The starting design is a 75-residue minibinder that lays two helices and their connecting loop across its target, a DUF3231 family protein from Bacillales. All structures described here are computed, and the effect of each change on binding is likewise assessed by calculation rather than measured.

The target sequence is: MPSSIDFIHDKQYMKGSTILGQKRLLNTIEFGVLYRAFESNITGMQLMKGFAQCAKDKDVQKYFSKGLELSKEIILENEGILIESNIQPPSTPGGTVTSSTIAPFSDRLMLFCNYLLGSFSLGGQGFSATFLWRNDLITKIGVQAKDIFEYTREGAALLMSKGWIEEPPKMDL

The starting binder sequence is: SSWLVKGLKDSLIEIAEAQEKYPDYAFSYNIVINIIEAKLEYMKAAGVNSPEFKETMEMLKKVRKRNDELLEALN

The predicted pose of the binder on its target:
């Protein structure tokens, strides 16, 4: 059982290079952040695939298709990082949704739930991102978070244009 | 009171109705129920405790229980 705790002694830890020019191994915090991001995007991809096939409204269909493509890009990038680090990506996302098994949800329900999922994704990534000390990781995760943020804001705008989101109480000014 | 609680409640009502009409989609319901539950649990941890919130939490329990029965039937 390892019994020692060592201190990081040099900010070169953030560059992530060994003497031989190889990238240093992920620490356990970096692993956890990347693994969670990978799982979250697999779940999101499967959900948006099903939602895109079931949506009735053209704008809603296009929105989910865009989200599907974004999730695919993120999944491929994170898979590459895990494999480069000799970590097997998760083989099975939680739950399975196919086009033949997706329920006939209303477009409002699908878009509302997708908005909640985007918000959860951003909250988790933003909170954890300051612990990605290897510079190449924070750069990649930062771009992913920006893309998810922009996508999620587009979802809020779509909910508003369709009249599917109630105004929160106003502040009395 | 909260617009978010009402949206979550309306979503659970839609799911409950769908469970009656289309029981074979329990895997799809499970995914959406998990999303709704995660948000409700976050709000609970943040101290939300209105009567509408409590009603919505009770509705979540009923919808999940029903969905577990449907998932068992699909095995």
């Amino acid at each position: 059982m390892p019994s020692s705790i060592d201190f990081i002694h040099d900010k070169q830890y953030m560059k992530g290079s060994t003497i031989l020019g190889q990238k240093r191994l992920l620490n356990t915090i970096e692993f956890g952040v990347l693994y969670r991001a990978f799982e979250s995007n697999i779940t999101g991809m499967q959900l948006m695939k099903g939602f895109a096939q079931c949506a009735k409204d053209k704008d809603v269909q296009k929105y989910f298709s865009k989200g599907l493509e974004l999730s695919k890009e993120i999944i491929l990038e994170n898979e590459g990082i895990l494999i480069e680090s000799n970590i097997q990506p998760p083989s099975t996302p939680g739950g399975t949704v196919t086009s033949s098994t997706i329920a006939p949800f209303s477009d409002r329900l699908m878009l509302f739930c997708n908005y909640l999922l985007g918000s959860f994704s951003l909250g988790g990534q933003g909170f954890s991102a300051t612990f990605l000390w290897r510079n190449d990781l924070i750069t990649k995760i930062g771009v992913q978070a920006k893309d998810i943020f922009e996508y999620t804001r587009e979802g809020a705008a779509l909910l508003m244009s369709k009249g599917w989101i109630e105004e929160p109480p106003k502040m009395d000014l | 009171s909260s617009w978010l609680v009402k949206g979550l409640k309306d979503s659970l009502i839609e799911i409950a109705e769908a469970q009656e009409k289309y029981p074979d989609y329990a895997f799809s319901y499970n995914i959406v129920i998990n999303i709704i539950e995660a948000k409700l649990e976050y709000m609970k941890a943040a101290g939300v405790n209105s009567p509408e919130f409590k009603e919505t939490m009770e509705m979540l329990k009923k919808v999940r229980k029903r969905n577990d029965e449907l998932l068992e039937a699909l095995n």

On the binder's first helix, W3 rests against target I165 and P168, L4 and L8 meet target F112, and K6 forms a salt bridge with target E166. Binder E14 pairs with target R108, lies against L109 and hydrogen-bonds to S106. The binder's loop tyrosines, Y22 and Y25, cover the target loop from T101 to P104, and binder S28 hydrogen-bonds to that loop's backbone. Along the second helix, Y29 and V32 contact target F105, I31 meets target L47, and I35, A38 and K39 follow a surface formed by target C113, L116 and F120. Each candidate is made from and compared with the best design so far, called the template.

The first candidate combines L4T and L8E and is predicted to weaken binding greatly. Both leucines lie against target F112 in the template, whereas the altered binder cannot be placed reliably. A small polar side chain and a carboxylate are probably poor partners for an aromatic ring, although their effects cannot be separated.

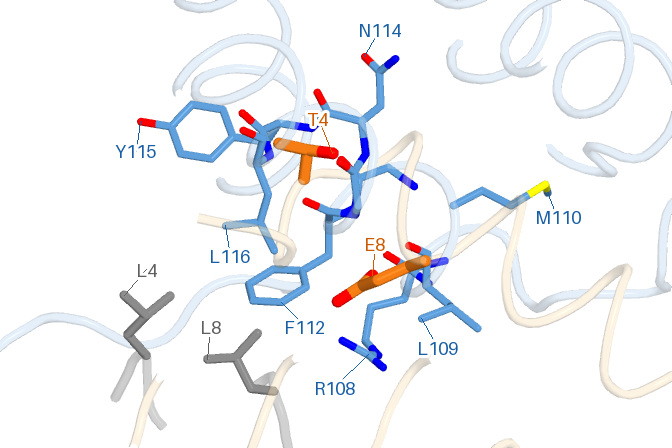
L4T and L8E are overlaid on the earlier pose near target F112, with old side chains in gray, new ones in orange and target residues in blue. Dashes in these pictures mark polar contacts in a single prediction; the text goes by what most predictions agree on, which may be fewer bonds.

S11E with Y29L is strongly disfavored by the calculation. Binder S11 only grazes target R108, L109 and F112, while Y29 lies against target A103 and F105, and no dependable complex emerges once both are replaced. Glutamate may be too large for the space around position 11, or leucine may fit the target loop poorly.

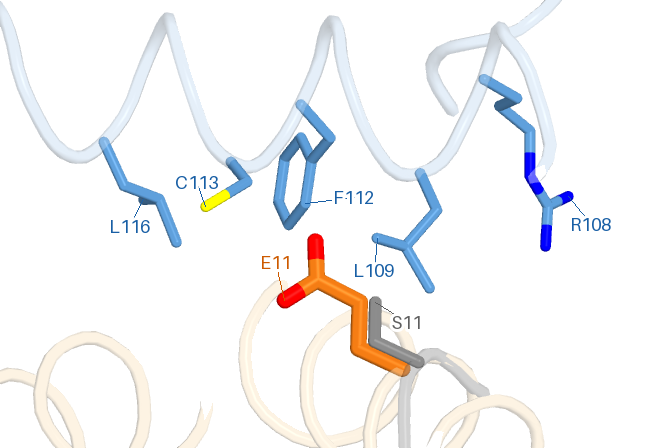
S11E is shown beside target R108, L109 and F112.

The pair K39Q and Y42R ranks far better and becomes the template. Binder Q39 keeps the lysine's contacts with target L116 and F120. Where Y42 has no lasting contact, R42 hydrogen-bonds to target S119 and lies against F120, as suits a long side chain with a polar tip. Elsewhere, binder W3 and E14 add packing against target E166 and S106 respectively, and the K6 salt bridge is lost. Extension of the interface by arginine is a plausible explanation, but neither replacement is tested alone.

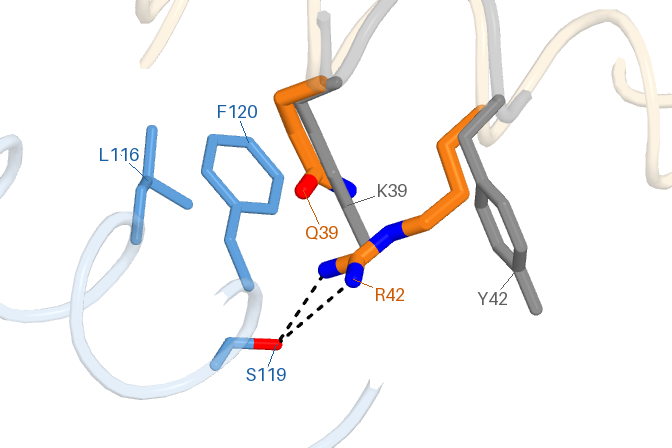
K39Q and Y42R appear with target L116, S119 and F120.

I31P is predicted to be helpful and is carried forward. The isoleucine touches target L47 and V97; proline keeps only L47, while the neighboring binder V32 gains contact with target F51. Proline usually disrupts helices but is more easily accommodated near their beginnings, and here it may adjust how the second helix settles on the target.

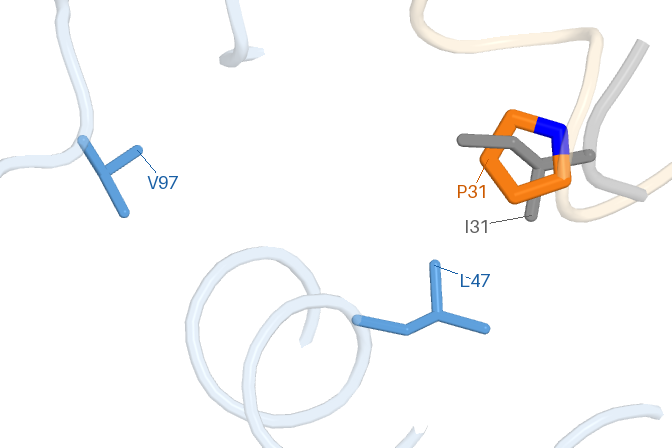
I31P is drawn next to target L47 and V97.

A candidate carrying W3Y and I35M ranks worse than this new template. Binder W3 spans target F112, I165, E166 and P168, whereas tyrosine finds no stable partner, and binder L4 takes up contact with I165 and E166. M35 retains the isoleucine's contacts with target C113, L116 and L117 and adds F120. Loss of the broad indole ring therefore seems the likelier cause, though methionine may contribute.

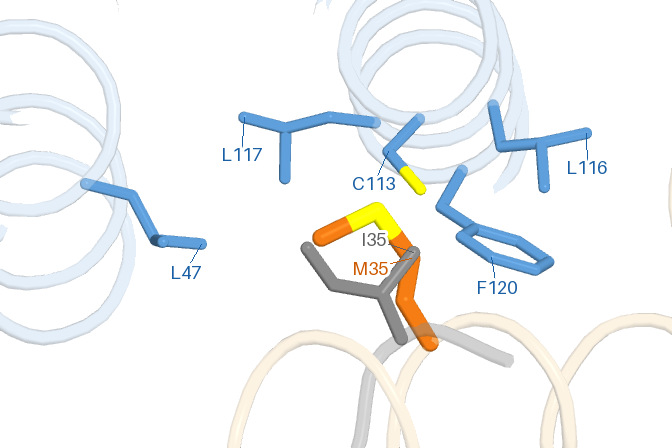
I35M is shown among target C113, L116, L117 and F120.

The single replacement E14K is predicted to be very harmful. The binder's glutamate hydrogen-bonds to both the backbone and side chain of target S106 and forms a salt bridge with R108; with lysine, the calculation finds no convincing bound arrangement. Lysine cannot accept such hydrogen bonds and would bring a positive charge close to the arginine, which probably accounts for the result.

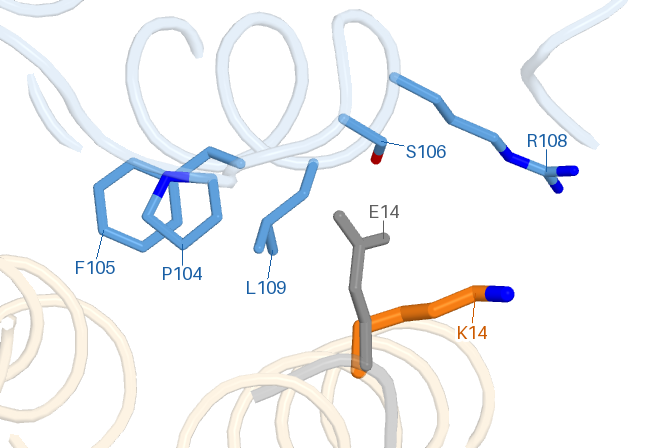
E14K appears beside target S106, R108 and L109.

Introducing E14Q together with S28P gives a candidate that ranks far worse. Its position on the target is uncertain, so only the template's contacts offer guidance. Glutamine can hydrogen-bond but lacks the charge that pairs with target R108, and proline removes the serine hydroxyl near the backbone of target T101 while constraining the binder's own backbone. Either change could be responsible.

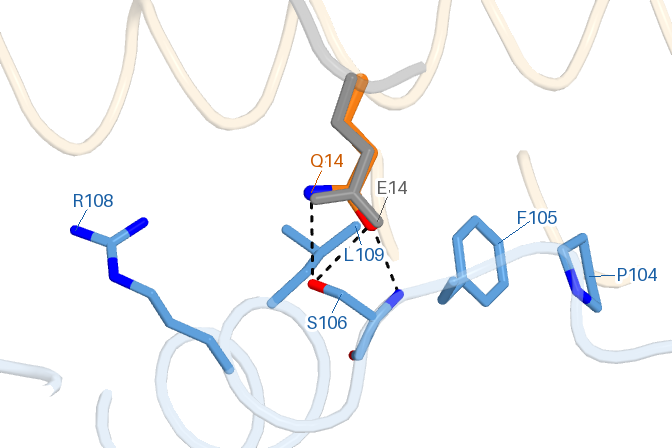
E14Q is drawn with target S106, R108 and L109.

D10N is predicted to be harmless, though it offers no advantage and is not retained. Both aspartate and asparagine merely brush target R108. Binder G7 gains a backbone hydrogen bond to target E166, and W3 loses contact with target F112. Unlike the acid at position 14, this peripheral one appears dispensable.

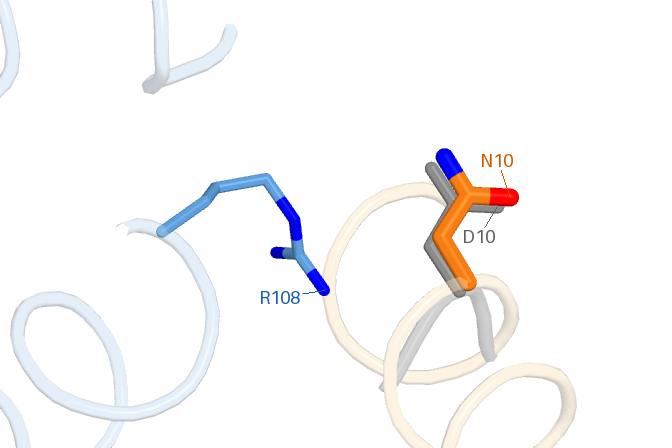
D10N is shown near target R108.

The calculation disfavors S28L. Leucine reaches target T98 but gives up the serine's hydrogen bond to the backbone of T101. The binder's loop contacts also shift: Y22 meets target I102, and Y25 bonds to target S100 while leaving A103. These gains evidently do not compensate, suggesting that the exposed target backbone is better served by a small hydroxyl-bearing residue than by hydrophobic bulk.

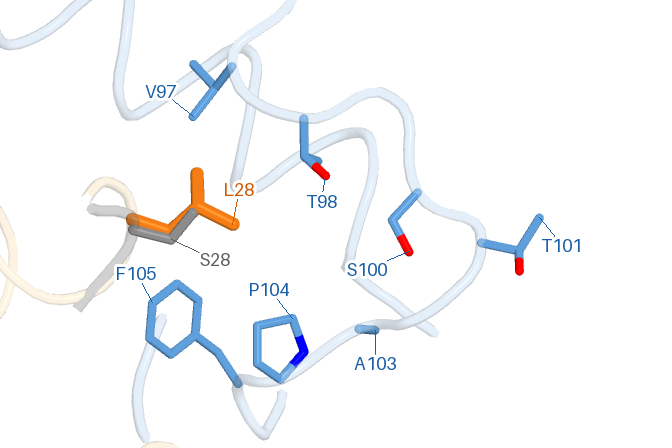
S28L appears alongside target T98, T101 and A103.

Y25E combined with S28N is predicted to weaken binding. Binder Y25 covers target I102, A103 and P104, but glutamate makes no persistent contact, and N28 only skims target T101 instead of bonding to it. Binder F27 now meets T101, A103 and P104, apparently without making up the difference. The lost aromatic packing and the lost hydrogen bond may both matter.

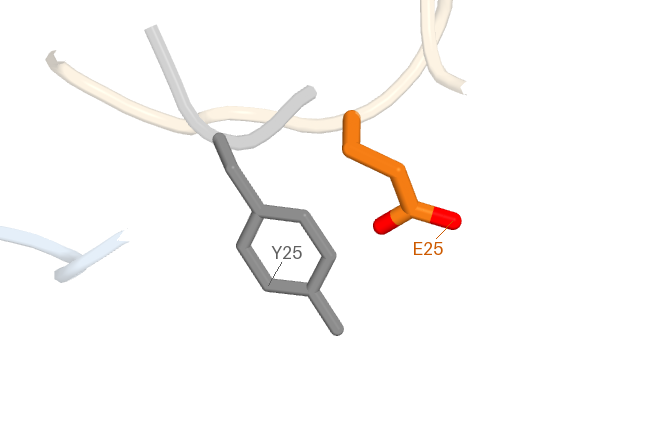
Y25E is shown with the old binder overlaid on the new pose and no target residue close enough to draw.

With I15V and A38V, the ranking is essentially unchanged, and the template stays. Binder position 15 remains at the margin of target L109, V38 meets target F120 as alanine does, and binder I35 also reaches F120. These sites seem to tolerate modest changes in hydrophobic size.

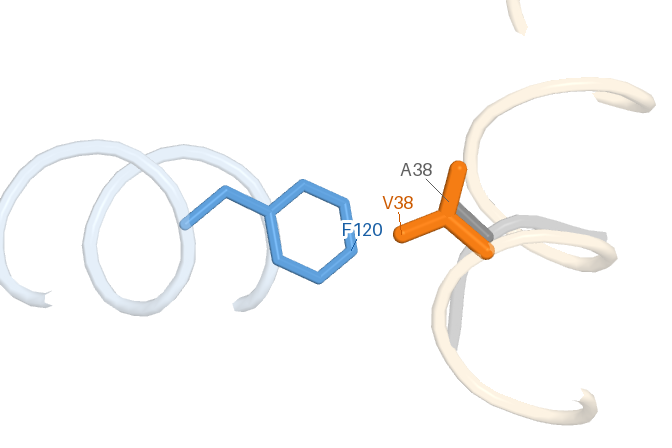
A38V is drawn against target F120.

The candidate bearing S28N and R42Q is strongly disfavored. Asparagine again lacks the bond to target T101, this time lying loosely near T96. Q42 still contacts target F120 but no longer hydrogen-bonds to S119. Losing polar anchors at both ends of the second helix's contact surface may explain the large penalty, although the share of each is unknown.

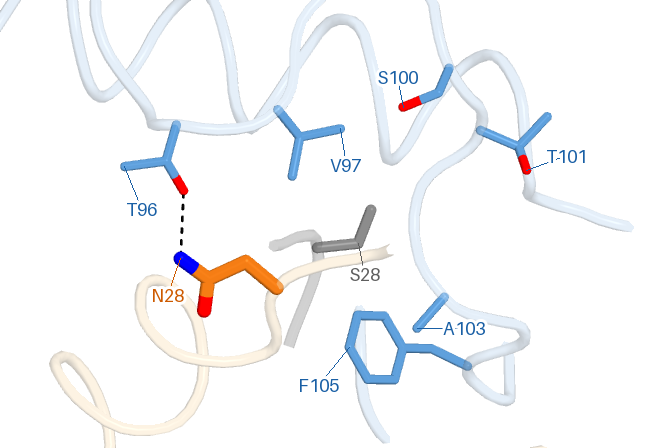
S28N appears near target T96, T101 and A103.

K6Y with Q39N is predicted to be harmful. Binder K6 lies against target E166, which tyrosine scarcely reaches, and binder D10 now sits close to that like-charged residue. N39 keeps contact with target L116, but binder I35 loses it, and R42 loses its bond to target S119. Removing a positive charge near E166 and shortening residue 39 could each disturb the fit.

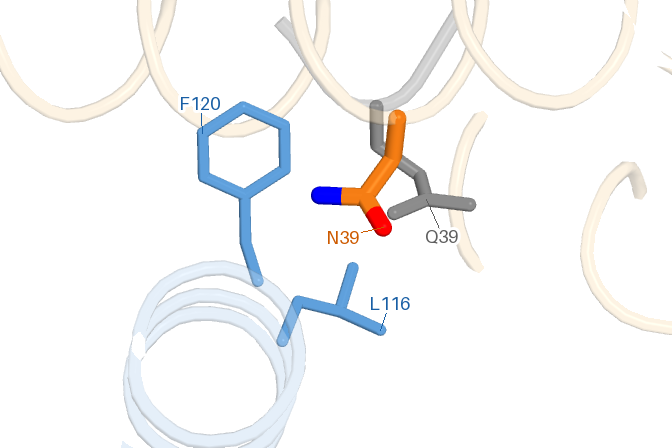
Q39N is shown with target L116 and F120.

The replacements Y29R and I36M leave predicted binding about the same and are not adopted. Arginine lies against target F105 as the tyrosine does, and M36 reaches target F112 and C113, where isoleucine has no consistent contact. The added contacts bring no net gain, for reasons the structure does not reveal. Tyrosine at position 29 is thus not essential, at least in this pairing.

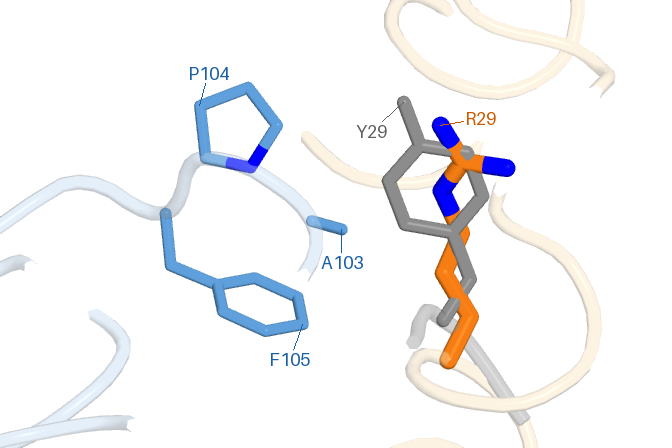
Y29R is drawn beside target A103, P104 and F105.

G7A together with A18L is favored by the calculation and is taken into the template. Binder G7 hardly reaches target R108 and F112, whereas alanine rests on F112. L18 contacts target P104 and F105, which the shorter A18 does not engage. Binder S28 gains a hydrogen bond to the backbone of target A103, Y25 exchanges target P104 for T101, and W3 leaves F112. Both replacements plausibly fill gaps with nonpolar surface, and alanine may also steady the helix, but neither can be credited alone.

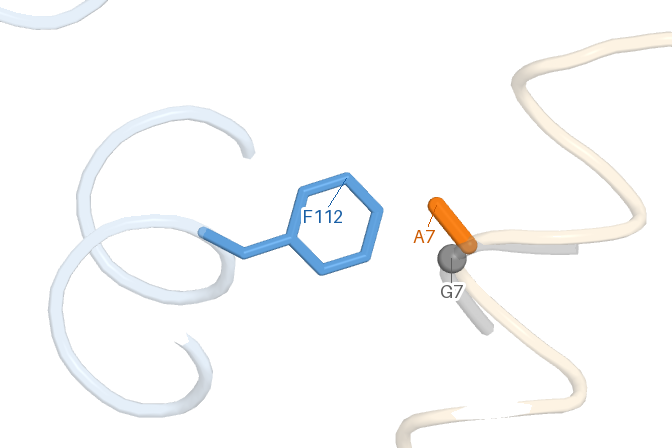
G7A appears next to target F112.

The best design overall carries G7A, A18L, I31P, K39Q and Y42R. It ranks far better than the starting design, and its interface is predicted with confidence.

Its sequence is: SSWLVKALKDSLIEIAELQEKYPDYAFSYNPVINIIEAQLERMKAAGVNSPEFKETMEMLKKVRKRNDELLEALN

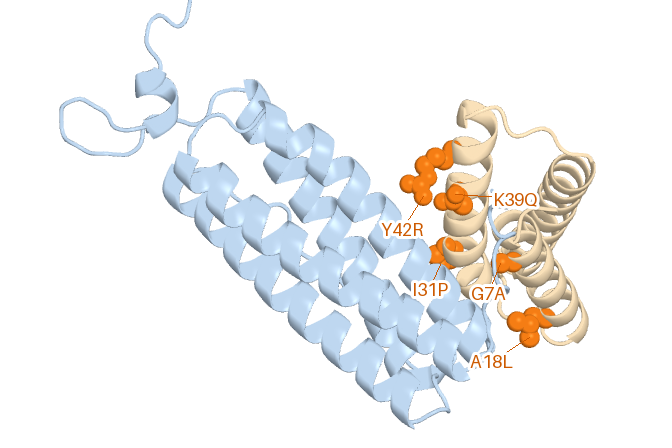
The whole final complex is shown with the target in pale blue, the binder in pale orange and side chains that differ from the start as orange spheres.

For this target, the predictions favor a largely hydrophobic binder face held by specific polar contacts. The clearest preferences are glutamate at binder position 14, facing target S106 and R108, and serine at 28, against the target's loop backbone. Proline at 31 also helps in isolation. Paired replacements give less direct support to arginine at 42 with glutamine at 39, near target L116, S119 and F120, and to lysine at 6, beside target E166. They likewise point to tryptophan at 3 against target I165 and P168, leucines at 4 and 8 with alanine at 7 around target F112, and leucine at 18 with tyrosine at 25 over the target loop. Binder positions 10, 15, 29, 36 and 38 appear to allow some variation. The predictions argue against reversing the charge at 14 or enlarging residue 28 and, more tentatively, against placing acids at 8, 11 or 25, or shortening the side chains of W3, Q39 and R42.